# Tuning a minibinder against a bacterial DUF1491 family protein

The target, a DUF1491 family protein: MDDRLPAHVWIEAEISKCQAKGLSVYYINKGSLTGGTLLLKINGLGNGFRILTQIRDLDGNLSWMDALGEGDLEEREIDRYISRSIERDPDIWAIEIEDKTLKNPFEENKGDEYE

The starting binder, 93 residues long: QNEELYKIFIALADLANEVKESGDEELEELLKLIFSLYRAIAKGRKVSKKTFTKILYRIFRAYNEADLEGDDEFMKIFEIMMRLLREIYKLQQ

The predicted pose of the binder on its target:
């Protein structure tokens, strides 16, 4: 998440970059216009699933983490986690990305902007 | 500073009572790790950022699993654990 921009602006920009690369991206929940954390569901289209969340590291920077660990995650577990997260805090953003590689494209897009 | 160490110790002691009542092995193990880091810092020893980071991420994963299970009491305990861990790390800096 880019702290210099309102959340909706930064997220739309990242989605546009993913779409330009040919990735399908869908909103599961639209959160706070100015803030809120972001959950990424990666649908591997038969290659498995990931659920990514953000955590502030010890230096205060946002980093990505697999929320429920690695391994054989079922889609229903991920969908339940996302639903409960939204119930607890409706201000969060939740996005599904379809990508057979299971990579986090928001990390890749972010790296392309900064050198 | 001795005042900051004392505040953290009191918070850890309060948390220890709650964790003991839970009887949960993972909570007890994580609390022991945090106390170990506290004691090292209190003695003036340095602990690597990597070690703190591994413990922080382990607690955060446990927090997420508690969230999936709807276990609000455990989520609160893990939030307190993460806050104290960050405070202990800050004292080393």
């Amino acid at each position: 998440m880019d702290d210099r921009l309102p959340a909706h602006v930064w997220i739309e920009a990242e989605i546009s970059k993913c779409q330009a690369k040919g990735l399908s991206v869908y909103y599961i929940n639209k959160g706070s216009l100015t803030g809120g954390t972001l959950l990424l569901k990666i649908n591997g289209l038969g290659n498995g699933f990931r659920i990514l969340t953000q955590i502030r590291d010890l230096d205060g920077n946002l980093s990505w983490m697999d929320a429920l660990g690695e391994g054989d995650l079922e889609e229903r577990e991920i969908d339940r986690y996302i639903s409960r997260s939204i119930e607890r805090d409706p201000d969060i953003w939740a996005i599904e990305i379809e990508d057979k590689t299971l990579k986090n494209p928001f990390e890749e897009n972010k790296g392309d902007e900064y050198e | 500073q001795n005042e900051e160490l004392y505040k953290i110790f009191i918070a850890l002691a309060d948390l220890a009572n709650e964790v003991k009542e839970s009887g949960d092995e993972e909570l007890e193990e994580l609390l022991k790790l945090i106390f170990s880091l506290y004691r090292a810092i209190a003695k003036g020893r340095k602990v690597s950022k990597k070690t703190f980071t591994k413990i922080l991420y382990r607690i955060f994963r446990a927090y997420n699993e508690a969230d999936l299970e709807g276990d609000d009491e455990f989520m609160k305990i893990f939030e307190i654990m993460m806050r104290l861990l960050r405070e202990i790390y800050k004292l080393q800096q």

The site has two ends. At one, target strands present T53, I55 and M65 beside a loop carrying L58 and D59, making a largely hydrophobic patch with an acidic edge. At the other, a target helix presents Y81 among E77, R80, R84 and R88. The target's A67, L68 and G69 lie in a loop between them.

The binder covers this surface with its third and fourth helices. From helix 3, L56, Y57, F60 and R61 meet the hydrophobic patch, K49 pairs with target D59, and N64, D67 and L68 gather around target Y81. From helix 4, D72 and M75 face target R88, while R86 and Y89 reach the target's R56 to L58 stretch.

All structures and binding effects described here come from computer prediction, not from experiments. Each design is built on, and compared with, the best one so far, called the working design.

## Design 1: L56->I + R86->F + Y89->M

With L56->I + R86->F + Y89->M, predicted binding is sharply reduced. Binder L56 and Y89 originally rest against target L58, while binder R86 hydrogen bonds to the backbone of target R56 and D57. A phenylalanine side chain cannot make those bonds, which may contribute, but the variant has no reliable placement on the target and no single swap can be blamed.

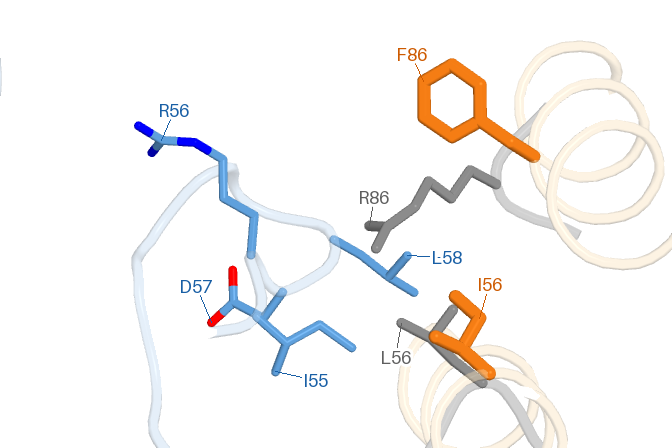
L56->I and R86->F near target I55, R56, D57 and L58, with old side chains in gray, new ones in orange and target residues in blue. Only one of the repeated predictions is pictured each time, with dashes for its possible hydrogen bonds; the text goes by what most predictions agree on, which may be fewer bonds.

## Design 2: K49->L + Y57->F + L68->Q

The combination K49->L + Y57->F + L68->Q scores far below the working design. It removes the charge that pairs with target D59 and the hydroxyl that bonds to target S63, and it makes polar a side chain that nestles against target L68, R80 and Y81. The new complex is too uncertain to show which loss matters.

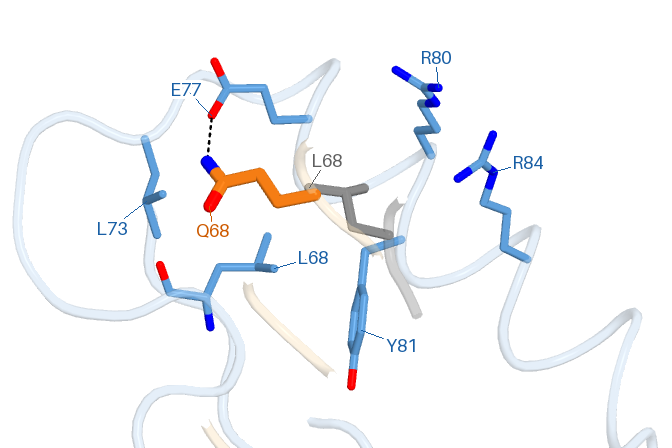
Binder L68->Q among target L68, E77, R80 and Y81.

## Design 3: D72->Y + R86->Y + Y89->L

D72->Y + R86->Y + Y89->L is strongly disfavored by the calculation. These helix 4 swaps take away the acid that pairs with target R88, the arginine that bonds to the target backbone and the ring that lies on target L58. No dependable binding arrangement emerges, so what the replacements do is unknown.

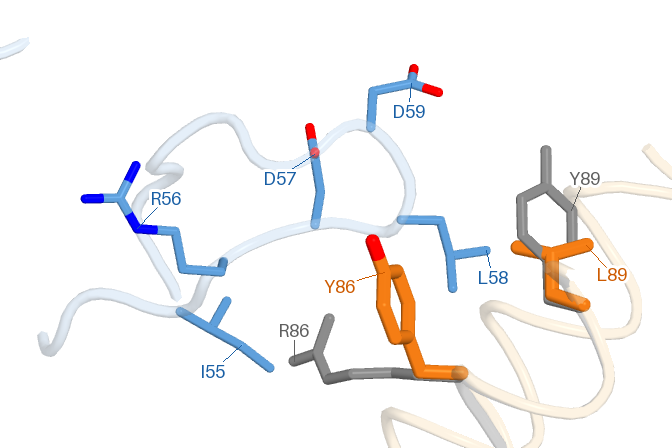
R86->Y and Y89->L near target R56, D57 and L58, with the variant overlaid on the earlier pose.

## Design 4: L56->G

The single swap L56->G greatly reduces predicted binding. Binder L56 sits in helix 3 against target I55 and L58, and with glycine there the binder cannot be placed with confidence. Glycine both removes the hydrophobic side chain and tends to loosen a helix, and either effect could contribute.

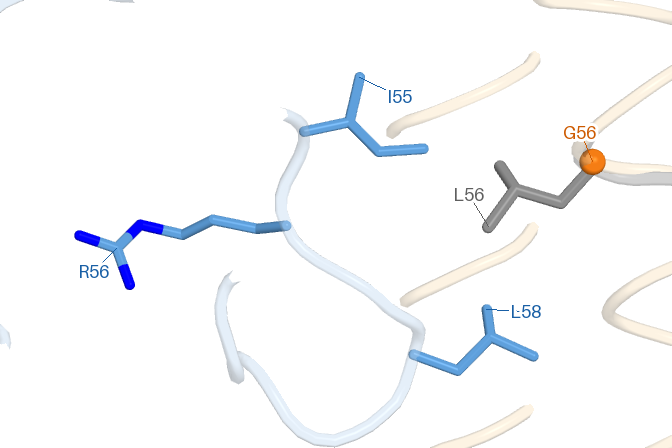
L56->G beside target I55, R56 and L58.

## Design 5: L56->A + Y57->F + E65->R

After L56->A + Y57->F + E65->R, predicted binding is about unchanged, and the starting sequence remains the working design. Binder A56 makes no lasting contact, and F57 trades the hydrogen bond to target S63 for contact with target M65. Binder R65 forms a salt bridge with target E77 and bonds to the backbone of target L68, which the glutamate only grazed.

Gains may be offsetting losses. Still, helix-friendly alanine is tolerated in this company, hinting that glycine's trouble at position 56 lies partly in its flexibility.

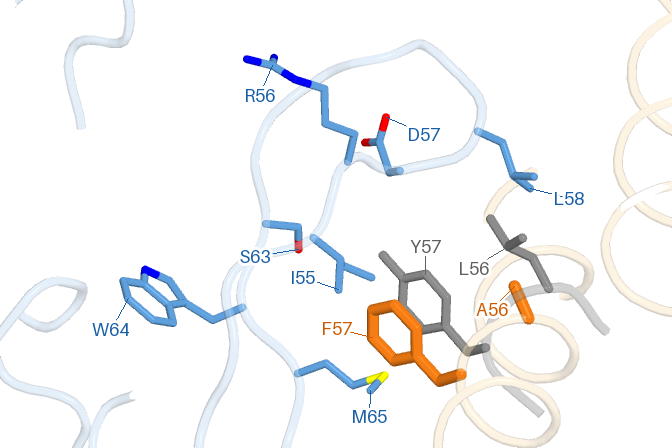
Y57->F and L56->A near target I55, L58, S63 and M65.

## Design 6: N64->H + L68->M + Y89->F

The modelled interface deteriorates severely with N64->H + L68->M + Y89->F. Binder N64 hydrogen bonds to target Y81 and the backbone of target A67, a geometry that the bulkier histidine may not reproduce. The other swaps keep hydrophobic character but alter shape, and without a trustworthy complex their effects cannot be separated.

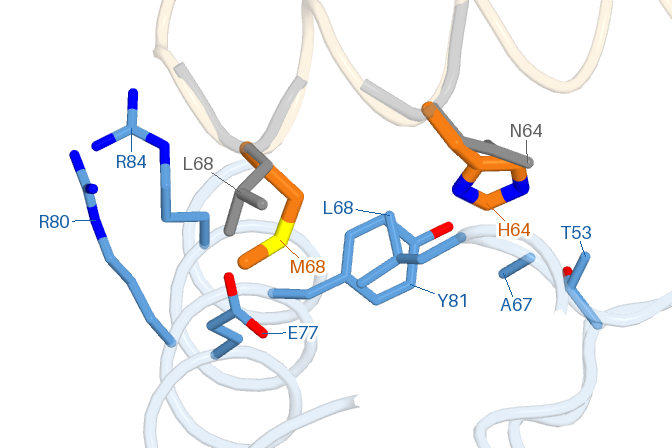
L68->M and N64->H near target A67, L68 and Y81, with the variant overlaid on the earlier pose.

## Design 7: N64->M + D67->F + Y89->L

N64->M + D67->F + Y89->L scores far below the working design. The binder gives up the hydrogen-bonding amide of N64, the charge that links D67 to target R88 and the ring against target L58. Its position becomes uncertain, so the extra hydrophobic surface apparently fails to compensate.

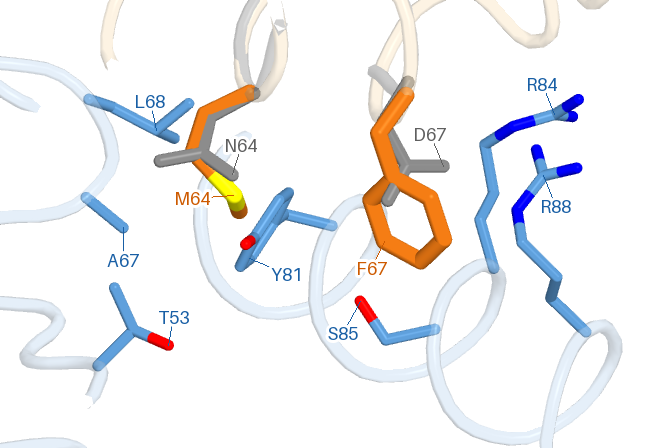
N64->M and D67->F near target A67, Y81, R84 and R88, with the variant overlaid on the earlier pose.

## Design 8: T53->V + E65->P + L68->F

With T53->V + E65->P + L68->F, predicted binding falls steeply. Binder T53 and E65 only brush the target, but proline inside helix 3 is likely to distort it, and phenylalanine may crowd the space beside target Y81. Both explanations are inferences, since no convincing complex is predicted.

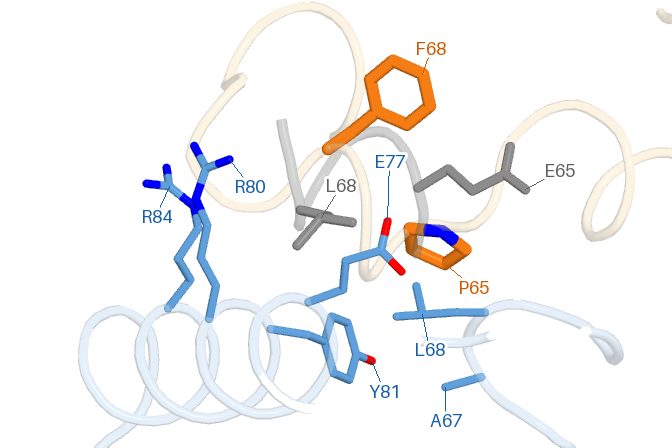
L68->F and E65->P near target L68, E77, R80 and Y81, with the variant overlaid on the earlier pose.

## Design 9: R61->Y

R61->Y leaves predicted binding essentially unchanged and is not kept. The tyrosine, on helix 3, preserves the arginine's contacts with target M65 and G69 but not with target L68. Elsewhere, binder D72 gains a salt bridge to target R84, while binder L68 slips off target Y81.

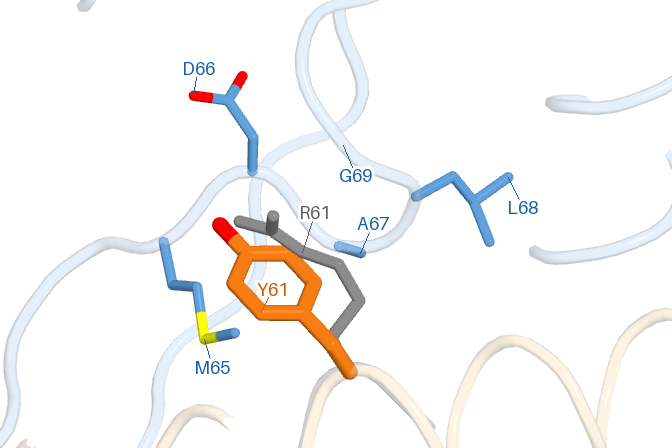
R61->Y beside target M65, L68 and G69.

## Design 10: Y57->L + L68->E + M75->Q

The set Y57->L + L68->E + M75->Q is heavily disfavored by the calculation. Binder position 57 can no longer bond to target S63, and position 75 turns polar beside target R88. Glutamate at binder position 68 brings a charge to a hydrophobic contact with target L68 and Y81, a plausible cost, though the variant's pose is too doubtful to confirm it.

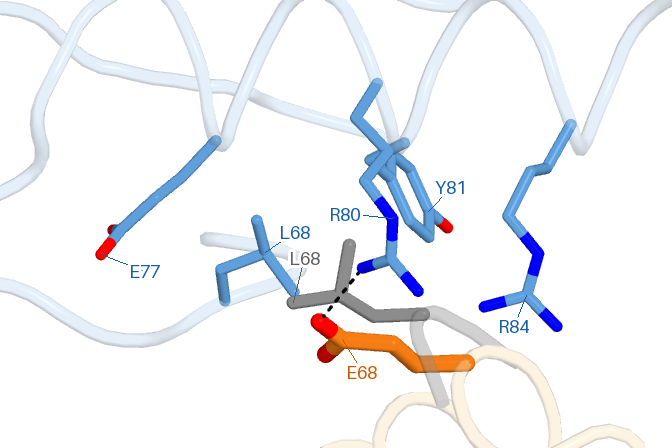
Binder L68->E among target L68, E77, R80 and Y81.

## Design 11: F60->Y

F60->Y greatly improves predicted binding and becomes the working design. The ring, in the middle of the helix 3 contact face, stays against target I55 and M65, leaves target T53 and now hydrogen bonds to the backbone of target R56. The added hydroxyl probably explains the gain, securing a polar backbone group while most of the hydrophobic contact survives.

Other contacts shift too. Binder E65 gains a salt bridge with target R84 and binder R61 reaches target A67, while binder N64 loses its hydrogen bonds to target A67 and Y81.

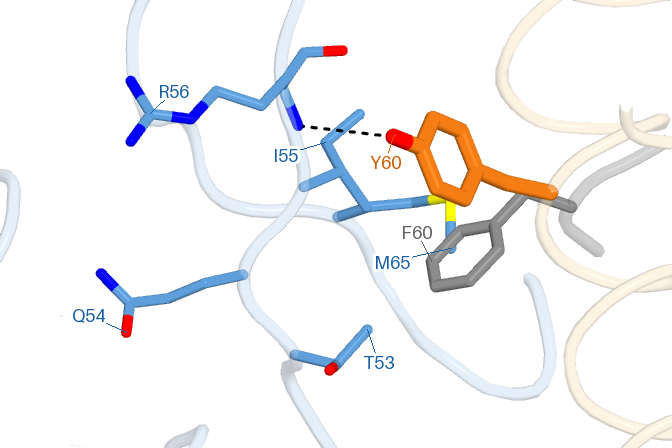
F60->Y among target T53, I55, R56 and M65.

## Design 12: R61->Y

Made alongside Y60, R61->Y scores below the working design and is dropped. Here binder R61 lies along target M65, A67, L68 and G69 and bonds to the backbone of target D66, whereas tyrosine retains only M65 and G69. The salt bridge from binder E65 to target R84 also goes, although binder D72 gains one with target R88. The swap probably costs more now because the arginine is doing more.

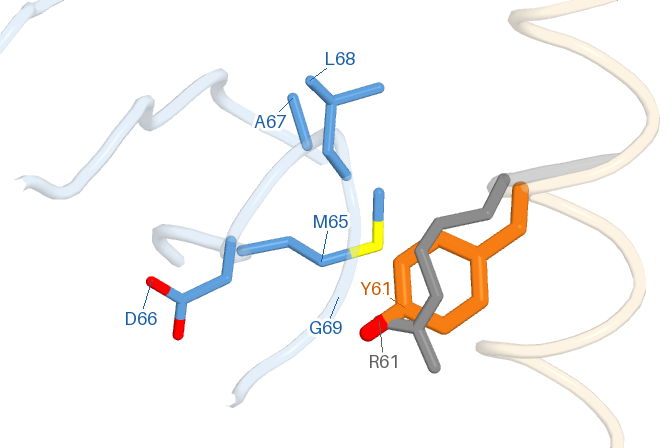
R61->Y along target M65, D66, A67, L68 and G69.

## Design 13: D67->I + M75->A + K76->D

With D67->I + M75->A + K76->D, the modelled interface improves, and all three swaps join the working design. Binder D67 had bonded to target R88, whereas I67 lies against target Y81, R84 and S85. On helix 4, D76 forms a salt bridge with target R88 and A75 just grazes it, where neither old residue held a consistent contact.

Binder N64 also recovers its hydrogen bonds, while R61 draws back to target M65 alone. Covering the target helix with a hydrophobic residue while supplying the acid from elsewhere seems a good exchange, but the credit belongs to the set.

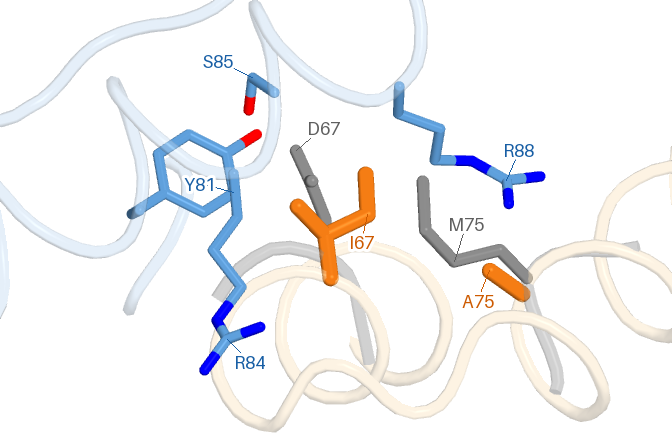
D67->I and M75->A near target Y81, R84, S85 and R88, with the old binder overlaid on the new pose.

## Design 14: E4->A + R58->L + R61->Y

E4->A + R58->L + R61->Y scores about level with the working design and is not adopted. Binder positions 4 and 58 have no stable contact with the target before or after. Binder Y61 keeps the arginine's contact with target M65 and adds target G69, without evident benefit.

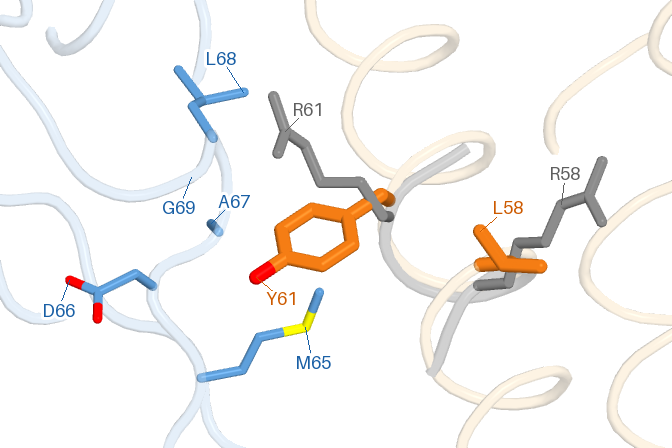
R61->Y and R58->L with target M65, A67 and G69.

## Design 15: R45->A

Predicted binding is effectively unchanged by R45->A, so the working design stands. This binder loop position does not engage the target with either side chain, which fits the result.

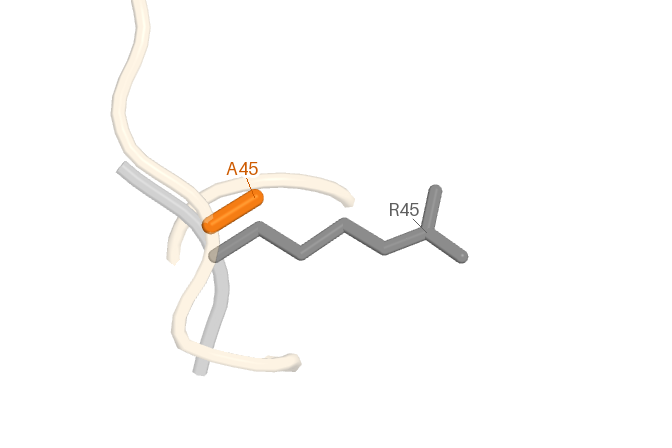
R45->A, with no target residue near enough to draw.

## Design 16: S48->T

S48->T is neither favored nor disfavored by the calculation and is left behind. It adds a methyl group in a binder loop, where neither serine nor threonine holds on to the target.

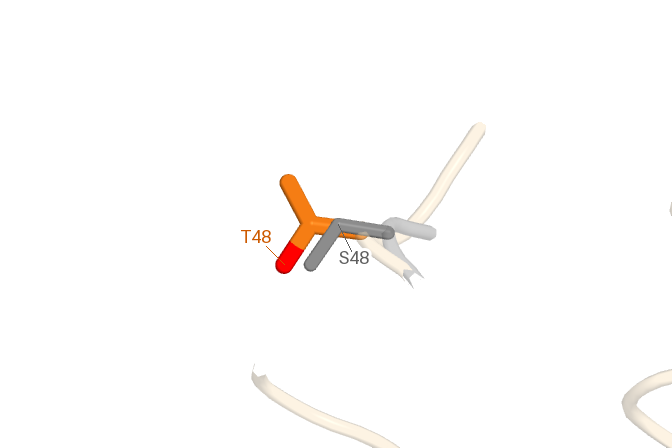
S48->T, with no target residue within drawing range.

## Design 17: Y63->K + E69->K + R86->K

With Y63->K + E69->K + R86->K, predicted binding holds roughly steady, and the working design is retained. Binder position 63 only skims target R88 either way. Binder K69 loses the glutamate's salt bridge to target R80 but makes a backbone hydrogen bond with target R84. Binder K86, a hydrogen bond donor like arginine, maintains the link to the backbone of target R56.

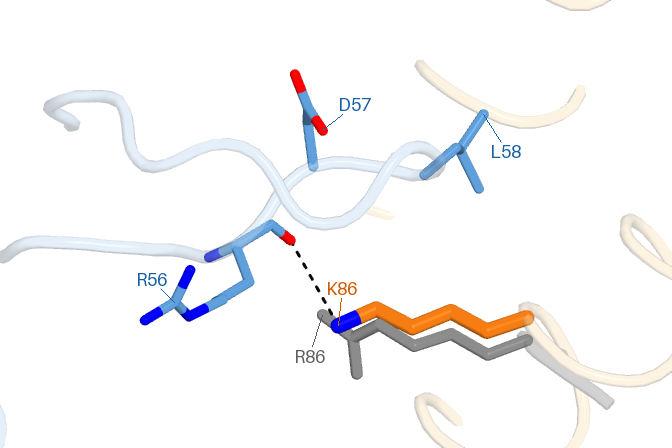
R86->K beside target R56, D57 and L58.

## Design 18: K46->R + Y57->M + R86->V

K46->R + Y57->M + R86->V scores about the same as the working design and is not carried forward. Binder loop position 46 remains uninvolved, and M57 covers target I55 as the tyrosine did, also reaching target M65. Binder V86 gives up the bond to the backbone of target R56, suggesting that this bond is either dispensable here or offset by the methionine's contact.

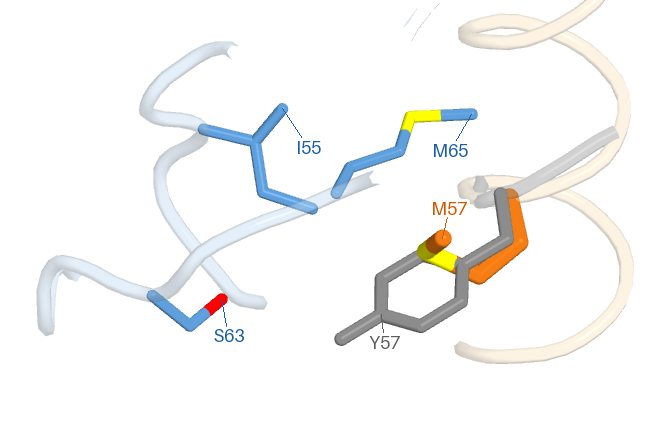
Y57->M near target I55, S63 and M65.

## Design 19: R61->Y

On its own in the current working design, R61->Y leaves predicted binding about unchanged and is not kept. Both side chains touch just target M65. Across its appearances, this swap is costly only where the arginine also reaches target D66 and A67, so its effect seems to depend on the surrounding interface.

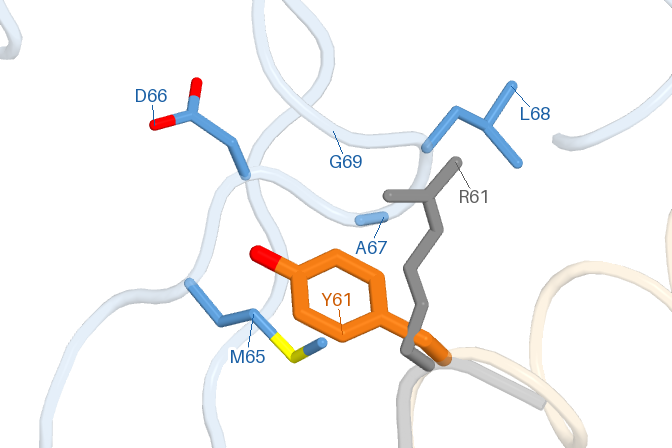
R61->Y with target M65, D66 and G69.

## The final design

The best design overall is design 13, which carries F60->Y + D67->I + M75->A + K76->D. It scores far above the starting binder, and its interface is predicted with confidence.

Final sequence: QNEELYKIFIALADLANEVKESGDEELEELLKLIFSLYRAIAKGRKVSKKTFTKILYRIYRAYNEAILEGDDEFADIFEIMMRLLREIYKLQQ

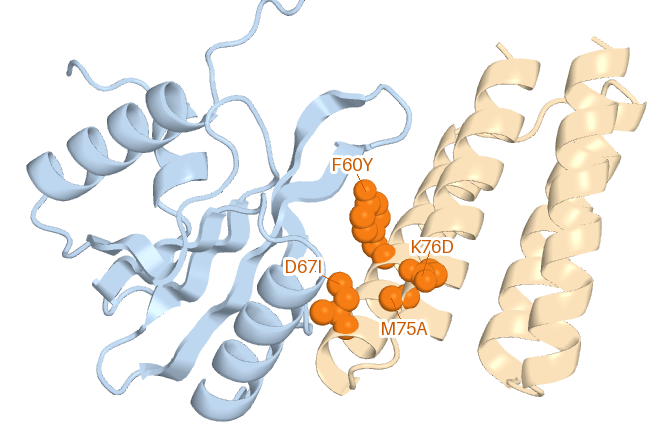
The whole final complex, with the target in pale blue, the binder in pale orange and side chains that differ from the start as orange spheres.

## What this target wants from a binder

At the strand end of the site, the predictions favor hydrophobic cover combined with a hydrogen bond to the target backbone. The clearest case is tyrosine at binder position 60, which lies on target I55 and M65 and bonds to target R56. Around it, binder F52, L56 and Y89 surround target L58, and binder K49 pairs with target D59. Binder position 57 appears to accept other large hydrophobic residues, and position 61 usually tolerates tyrosine, though never with a predicted advantage over arginine.

At the helical end, the predictions favor aliphatic side chains, binder I67 and L68, against target Y81, with the small amide of binder N64 bonding alongside. Acids at binder positions 72, 76 and 79 meet target R88. The evidence here is less direct, because the swaps at this end all come in groups.

The calculation disfavors glycine at binder position 56, and proline within helix 3 is probably best avoided as well. Every design that replaces binder N64, L68 or Y89 loses heavily in predicted binding, always alongside other swaps, so keeping these residues is prudent even though none is shown to be essential. Swaps at binder loop positions 45 and 48, away from the interface, make no appreciable computed difference.